# Nanobody variants against a Bacillota SGNH hydrolase-type esterase domain-containing protein

Target, an SGNH hydrolase-type esterase domain-containing protein from Bacillota: MKKHIVCFGDSNTHGYCARTGGRFGEEQRWTCLLQNKLGEEYLIIEEGLSGRTTCFSDPIHEGLNGLEYIYPCLMSHEPVDLLVIMLGTNDTKERFGSSAACIALGLKRLVQKAMATVDCWRGGRANILIVTPQNIHPNYARTEIAETMGAGCAQKSEKLAEEFRKIAELMGCHYLDGNKVITAEPNDIDYMHLTEQGHWQLAEALAEDIREILS

Starting nanobody, numbered sequentially along its chain: QVQLQESGGGLVQAGGSLRLSCTTSGRTFDINSLSWFRQAPGEEREFVGAISASNDSIYYADSVKGRFTISRDNAKNTFYLQMNSLKTEDTAVYYCAALVPSSGRIGSYEQYWGQGTQVTVSS

Folding the sequences together gives this model.
């Protein structure tokens, strides 16, 4: 029976390609590269949704609140061997009015709900890897994406790694700071979405970490 | 610890070829990936390409795709950048880098850099 890995995230898990406005292909996006690197003993389950937040309901776009979806997500994919959460980028939007510390409390709440979904976990033990997404580059503010993101997103994103590391330690989760393994800059269209290179780099590190976690 | 040493830089005419070497030492079997970067005077450091230690997949920057080739000799702990059809725009200091997971700690990585080797392409 394959080990089930649920990749719960946003546009950077979905594979949004800023250059084309479409989706990176199965030979480009990190979830599919990860499947290829890990091989047939693993099943990578894609749960990336553009715009997803940890816990914030968006008054403009329904269905993006991660906390509201995590239960049916996990139960639909039982048995789960590992949940990988890469969120926080959309939580920085100005209209949510949240600090990096408050975003981290949102992540904590999401993790608590995932852990409390006891029937989804193979062997009855929650197993979660928190990934801090690549920071938003300050130049995003000069692009069209700034109309929907608002001000202050880059500064908030820079603080997420330390806040998320603390949450992972507190909750007993595994942790990866995406900024430590992705050396590619964000794309030069919106300065917040991963490039093809960024997807490749993230898949390299996640394959290493997941093998260690599930060995 | 991983140490990296570049060699093979020099002066070459446009259209020519040059091969760079990067020799690694220390905890080399722990390397997750090996990369080449370059930096021209007054410019930011630019990614050139990388090779995965786990499955040997290779990724190239668009600016060098088709002209540069990365390869690896594990017996010599060396990886290479073969640069063909060189242009004056390829003039830069070239750096190799290794991404290495910290022993015993999931999600903890360090990036190690070489000192760089100068490549100058004359017209």
């Amino acid at each position: 029976m394959k080990k089930h890995i649920v990749c719960f995230g946003d546009s950077n898990t979905h594979g949004y390609c800023a250059r084309t406005g479409g989706r990176f292909g199965e030979e480009q996006r990190w979830t599919c590269l990860l499947q290829n690197k890990l091989g047939e003993e693993y099943l990578i389950i894609e749960e990336g949704l553009s715009g997803r937040t940890t816990c914030f309901s968006d008054p403009i776009h329904e269905g993006l609140n991660g906390l509201e979806y995590i239960y049916p997500c996990l139960m639909s994919h039982e048995p789960v061997d590992l949940l990988v959460i890469m969120l926080g980028t959309n939580d920085t939007k100005e209209r949510f009015g949240s600090s990096a510390a408050c975003i981290a409390l949102g992540l904590k709440r999401l993790v608590q709900k995932a852990m409390a979904t006891v029937d989804c976990w193979r062997g009855g033990r929650a197993n979660i890897l928190i990934v801090t997404p690549q920071n938003i580059h300050p130049n995003y503010a000069r692009t069209e994406i700034a109309e929907t993101m608002g001000a202050g997103c880059a500064q908030k994103s820079e603080k997420l790694a330390e806040e998320f590391r603390k949450i992972a330690e507190l909750m007993g989760c595994h942790y990866l700071d995406g900024n430590k393994v992705i050396t590619a800059e964000p794309n030069d269209i919106d300065y917040m979405h991963l490039t093809e290179q960024g997807h490749w780099q993230l898949a390299e590190a996640l394959a290493e970490d997941i093998r260690e976690i599930l060995s | 610890q991983v140490q990296l040493q570049e060699s093979g830089g020099g002066l070459v005419q446009a259209g020519g070829s040059l091969r760079l070497s990067c020799t690694t030492s220390g905890r080399t079997f722990d390397i997750n990936s090996l990369s080449w970067f370059r930096q021209a005077p007054g410019e930011e450091r630019e990614f050139v390409g990388a090779i995965s230690a786990s499955n040997d997949s290779i990724y190239y920057a668009d600016s060098v795709k088709g002209r540069f080739t990365i390869s690896r000799d594990n017996a010599k702990n060396t990886f290479y950048l073969q640069m063909n059809s060189l242009k004056t725009e390829d003039t830069a200091v070239y750096y190799c880098a290794a991404l290495v997971p910290s022993s015993g700690r999931i999600g903890s990585y360090e990036q190690y850099w070489g000192q760089g080797t100068q490549v100058t392409v004359s017209s």

All structures and binding effects described here were predicted by computation, and none is an experimental finding.

1. With P101->R in the binder's CDR3, binding to the target was predicted to be far better. Proline had rested against target E208. Arginine kept that contact and formed salt bridges with target D209 and E212, while the backbone of binder G104 gained a hydrogen bond to E212. Binder N32 lost its bond to the backbone of target E204. A long side chain that donates hydrogen bonds probably suited this acidic helix. The variant became the parent sequence.

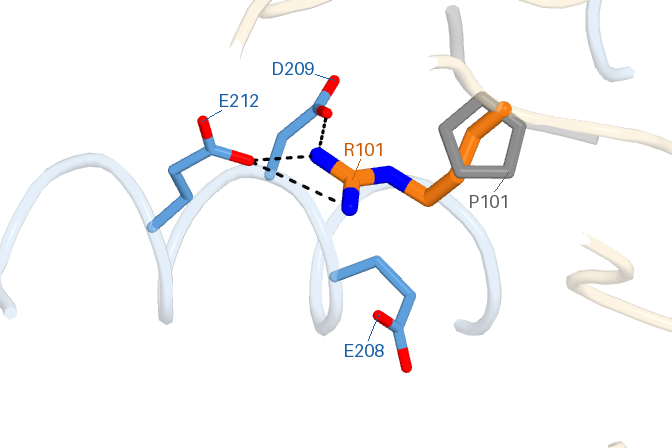
P101->R beside target E208, D209 and E212, with the old side chain in gray, the new one in orange and target residues in blue. Throughout, dashed lines are the polar contacts of just the one model drawn; the text follows the consensus of the predictions, so the two can differ.

2. This round tried Y59->R and S103->N together; modelled binding held steady. In CDR2, Y59 had lain against target E196, Q197 and W200 and hydrogen-bonded to the Q197 backbone. Arginine retained the W200 contact and bonded to the backbone of target E27 instead. In CDR3, N103 had no persistent partner and G104 lost its bond to target E212, although binder N32 regained target E204. Gains and losses may have cancelled, and neither mutation was kept.

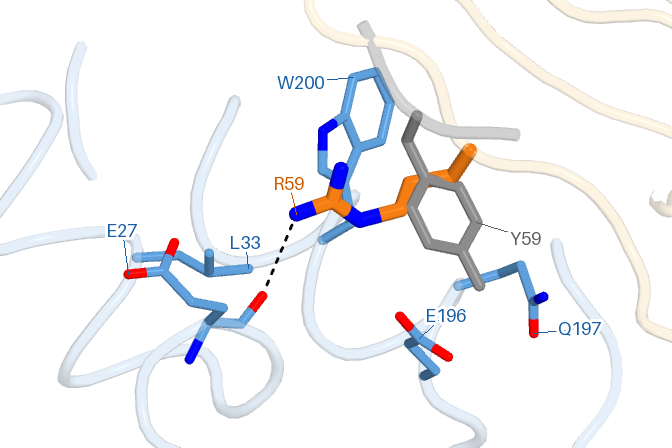
Y59->R with target E27, L33, E196, Q197 and W200.

3. R105->Y in CDR3 was predicted to make the binder neither tighter nor looser than the parent sequence. Both side chains only grazed target E212, and binder N32 recovered its bond to the target E204 backbone. The arginine had formed no salt bridge, which may explain why its charge was dispensable. R105 was retained.

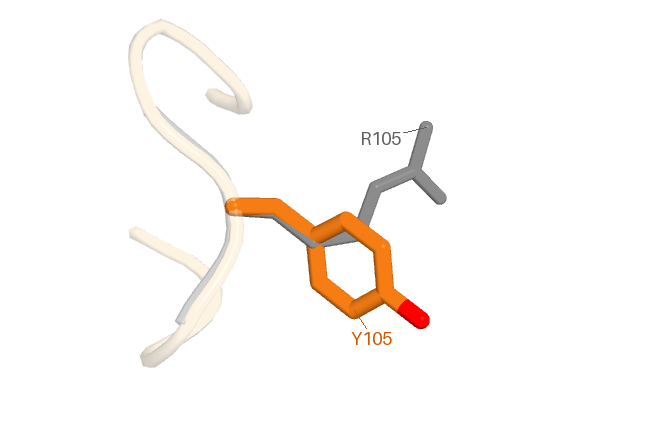
R105->Y, with no target residue near enough to be drawn.

4. The binder with R101->Y was, by prediction, a hit comparable to the parent sequence. Tyrosine replaced the salt bridges to target D209 and E212 with hydrogen bonds and lay against target E208 and E212. This suggested that reaching the carboxylates with a donor, which proline could not do, mattered more here than carrying a positive charge. Arginine stayed in place.

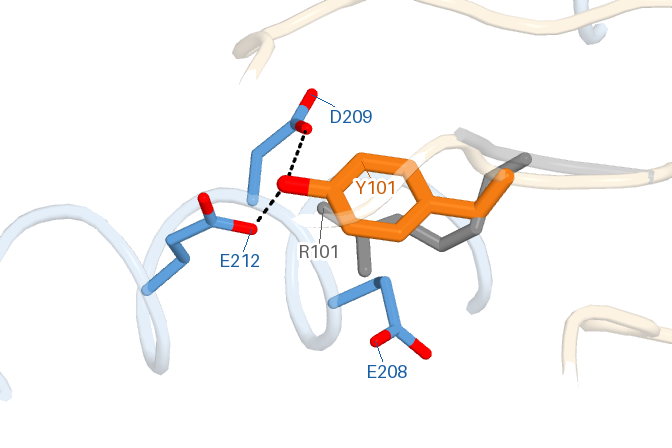
R101->Y with target E208, D209 and E212.

5. When S52->R was made in CDR2, binding was predicted to be far poorer. Serine had sat against target W200 and hydrogen-bonded to target E204. Arginine formed salt bridges with target E204 and E208, but left W200 and approached the positive target residues K37 and R211. Binder S57 lost a hydrogen bond to target K37, while binder Y59 gained one to target E196. Repulsion and added bulk probably outweighed the new ion pairs, and the mutation was discarded.

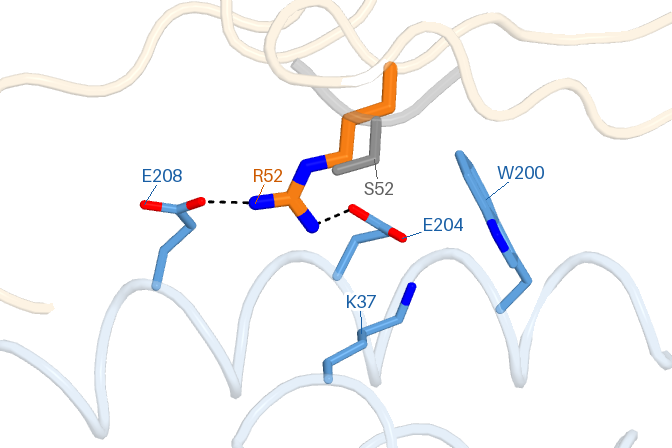
S52->R among target K37, W200, E204 and E208.

6. Y109->M was tried in CDR3; computed binding dropped sharply. Tyrosine had nestled among target L176, V181, A205 and D209, hydrogen-bonding to D209 and the A205 backbone. Methionine touched target V181, A205 and E208 but made neither bond. The site appeared to favor a broad nonpolar ring with a polar tip, a combination that methionine lacks. Y109 was kept.

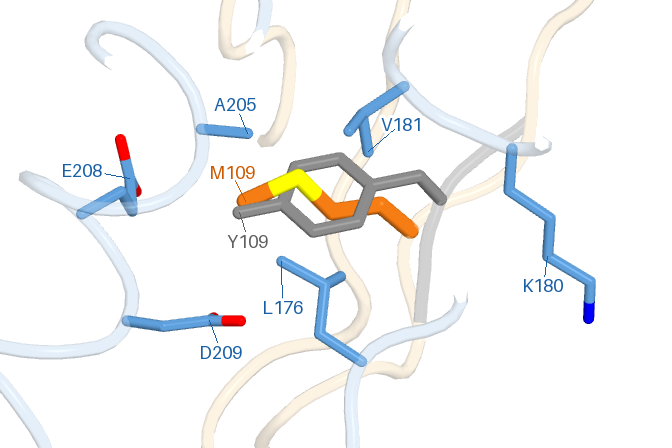
Y109->M with target L176, K180, V181, A205, E208 and D209.

7. G107->K in CDR3 made the binder tighter than the parent sequence, according to the model. Glycine had offered only a backbone hydrogen bond to target D209. Lysine lay along target Y175, L176, D209 and I213, formed a salt bridge with target E212 and bonded backbone to backbone with Y175. Binder I106 gave up its contacts with target D209, E212 and I213, while binder N32 and S57 gained hydrogen bonds to target E204 and W200, respectively. Lysine's hydrocarbon stem and charged tip plausibly matched a nonpolar patch with an acidic rim. The mutation was carried forward.

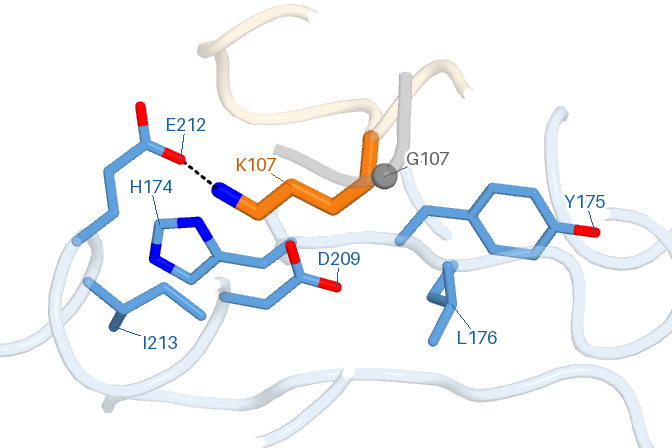
G107->K with target H174, Y175, L176, D209, E212 and I213.

8. The binder with I58->T in CDR2 was modelled as a hit on a par with the parent sequence. Either residue merely brushed target W200, so the smaller, more polar side chain had little contact to alter. Binder S57 lost its hydrogen bond to W200 at no evident cost. The mutation was not adopted.

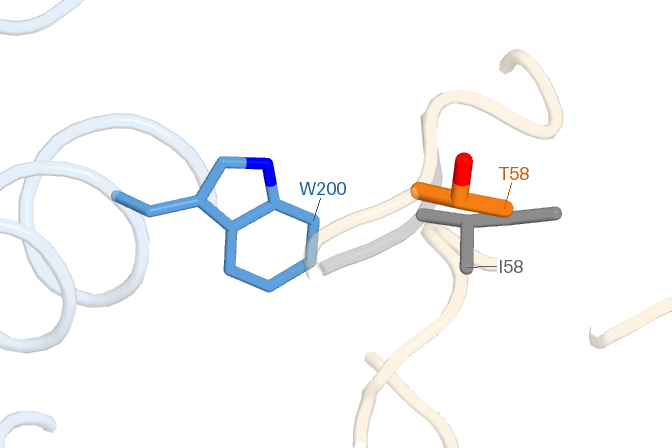
I58->T near target W200.

9. With R101->Y and G104->A made together, binding was expected to be far poorer. Y101 touched and hydrogen-bonded to target E208, but did not replace arginine's links to target D209 and E212. A104 lost glycine's backbone bond to E212. Binder N32 and S57 also lost hydrogen bonds, and binder K107 no longer lay against target Y175. Alanine may have restricted the loop's shape, but the tolerance for tyrosine in round 4 predated K107, so neither mutation could be blamed alone. Both were dropped.

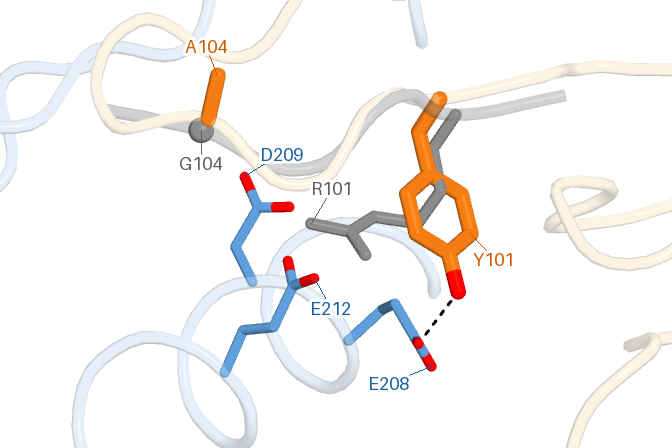
R101->Y and G104->A with target E208, D209 and E212.

10. This round tried S33->T in CDR1 with N55->D in CDR2; predicted binding rose. S33 had only skimmed target E204, whereas threonine, with its extra methyl group, settled against target W200. D55 turned a marginal contact with target K37 into a salt bridge, despite lying near the like-charged E204. Binder N32 ceased to rest against E204, and binder S57 lost its bond to W200. Either new contact could have supplied the gain, and both mutations entered the parent sequence.

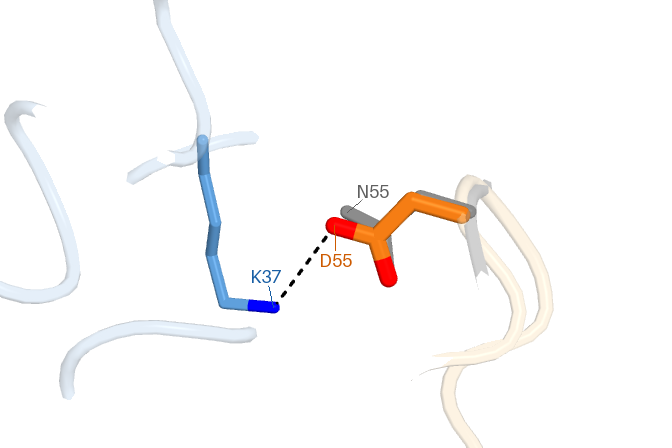
N55->D beside target K37.

11. S103->I in CDR3 was predicted to make the binder looser than the parent sequence. Serine had scarcely reached target E212, whereas isoleucine pressed against it. A branched hydrocarbon may have shielded the carboxylate from water without offering a hydrogen bond in return. Serine was retained.

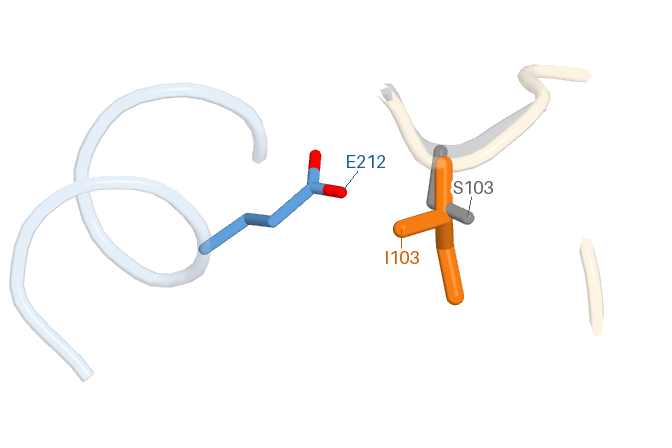
S103->I beside target E212.

12. The binder with F29->S and S103->G was computed to be a hit comparable to the parent sequence. Position 29, in CDR1, had no lasting target contact with either side chain, and G103 gave up serine's faint contact with target E212. Binder I106 gained contact with target A168, while binder G104 lost its bond to E212 and binder K107 no longer rested on target Y175 and L176. The contacts did not clearly explain why these losses were tolerated. Neither mutation was kept.

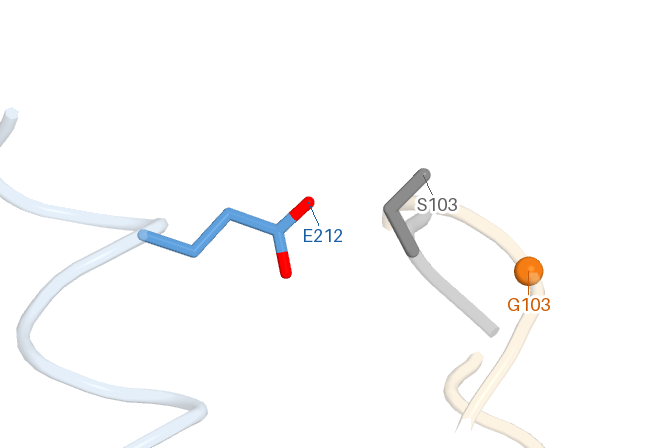
S103->G near target E212.

13. When I58->T was made again, now alongside T33 and D55, predicted binding was comparable to that of the parent sequence. As in round 8, both side chains stayed at the fringe of target W200, consistent with a position that contributed little to recognition. Isoleucine remained.

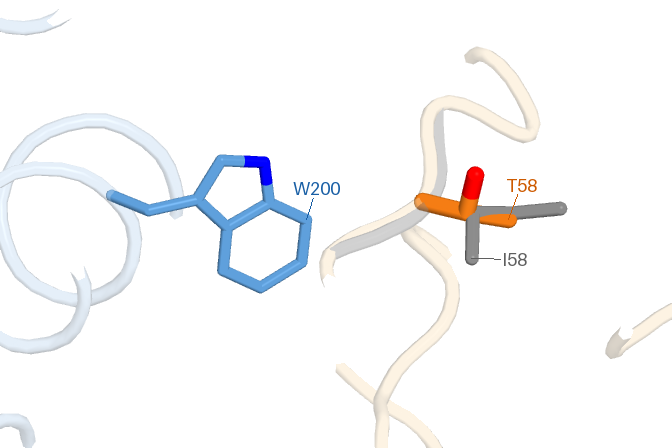
I58->T with target W200.

14. S54->Y was tried in CDR2; binding held steady in the model. Serine had hovered at the edge of target E204, E208 and R211. Tyrosine leaned on E208 but added no hydrogen bond, and laying a ring against this charged surface apparently brought little benefit. The parent sequence was unchanged.

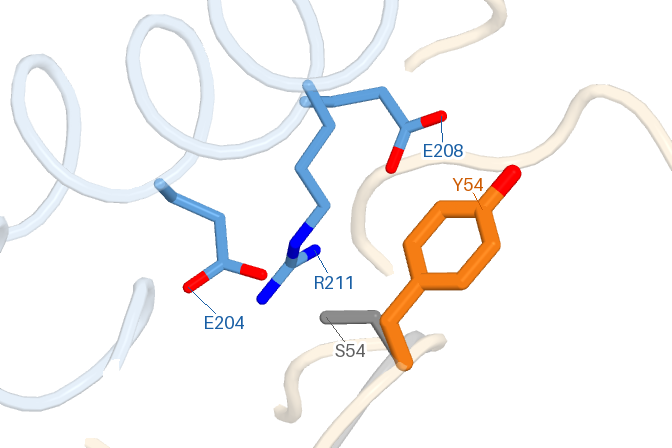
S54->Y with target E204, E208 and R211.

15. S52->R combined with Y59->Q made the binder far looser than the parent sequence, by prediction. R52 exchanged serine's hydrogen bond to target E204 for a salt bridge, again close to target K37 and R211. Q59 kept contact with target W200 but lost target E196 and Q197. Binder N32, T33 and D55 lost their respective links to target E204, W200 and K37, and binder E44 approached the like-charged target E185. Round 5 suggested that R52 could account for the decline, leaving the share of Q59 unknown. Both were discarded.

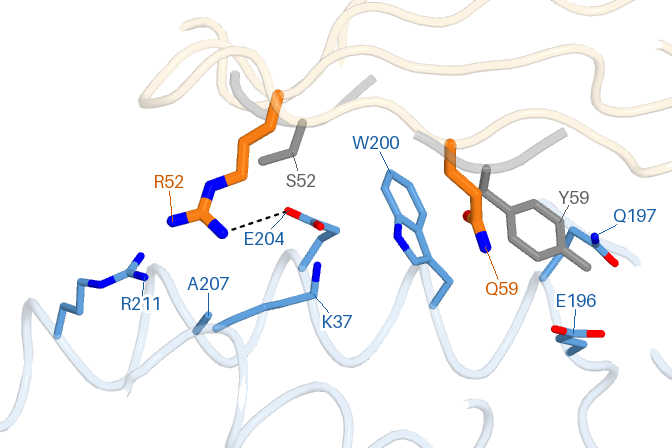
S52->R and Y59->Q with target K37, E196, Q197, W200, E204 and R211.

16. The binder with N32->D in CDR1 was a predicted hit similar to the parent sequence. Aspartate lost asparagine's hydrogen bond to the target E204 backbone and placed a negative charge near that glutamate. The bond had come and gone in earlier rounds and was probably minor, although the contacts did not show why the like charge was tolerated. N32 was kept.

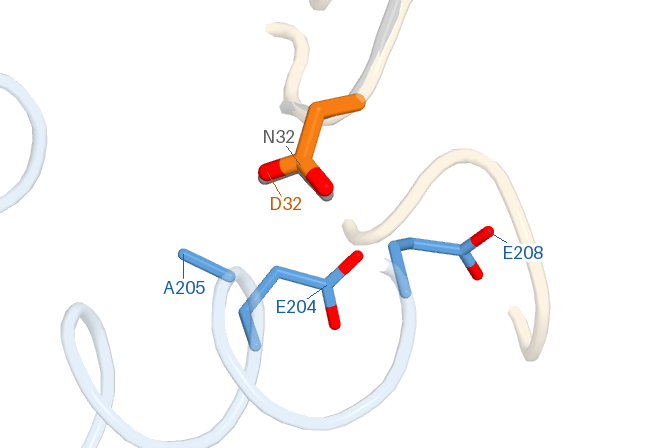
N32->D with target E204, A205 and E208.

The best design overall was that of round 10, which carried S33->T, N55->D, P101->R and G107->K. It had a confidently modelled interface and was predicted to bind far better than the starting nanobody.

Final sequence: QVQLQESGGGLVQAGGSLRLSCTTSGRTFDINTLSWFRQAPGEEREFVGAISASDDSIYYADSVKGRFTISRDNAKNTFYLQMNSLKTEDTAVYYCAALVRSSGRIKSYEQYWGQGTQVTVSS

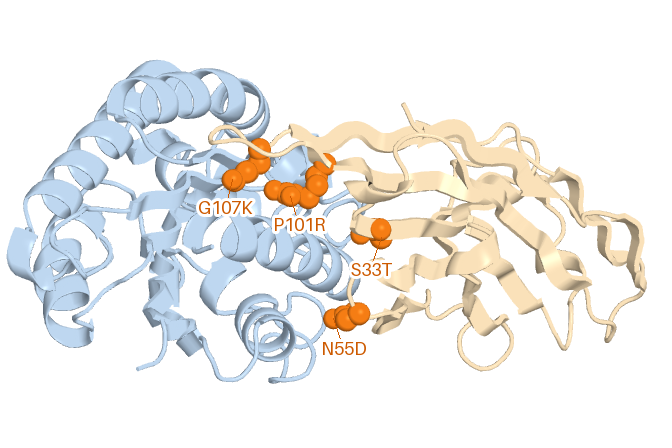
The final complex, with the target in pale blue, the binder in pale orange and the side chains that differ from the start as orange spheres.

The predictions favored a CDR3 that met both the target's acidic helix and the nonpolar surface beside it. Binder position 101 called for a long hydrogen-bond donor reaching target D209 and E212, with arginine the more dependable choice. Position 107 benefited from lysine, which spanned target Y175, L176 and I213 and paired with E212. At position 109, tyrosine supplied both contact with target L176 and V181 and hydrogen bonds to target A205 and D209. In the final model, binder R105 and I106 extended the interface around target Y175.

Around target W200, E204 and K37, the predictions favored a small, polar serine at binder position 52, together with threonine at 33 and aspartate at 55, which were tested only as a pair. Binder Y59 covered target E196, Q197 and W200, though arginine was tolerated there in a double mutant, and the single mutations at binder positions 32, 54 and 58 changed little. The changes to avoid were arginine at 52 near target K37 and R211, loss of the ring and hydroxyl at 109, a bulky nonpolar residue at 103 against target E212, and tyrosine at 101 combined with alanine at 104.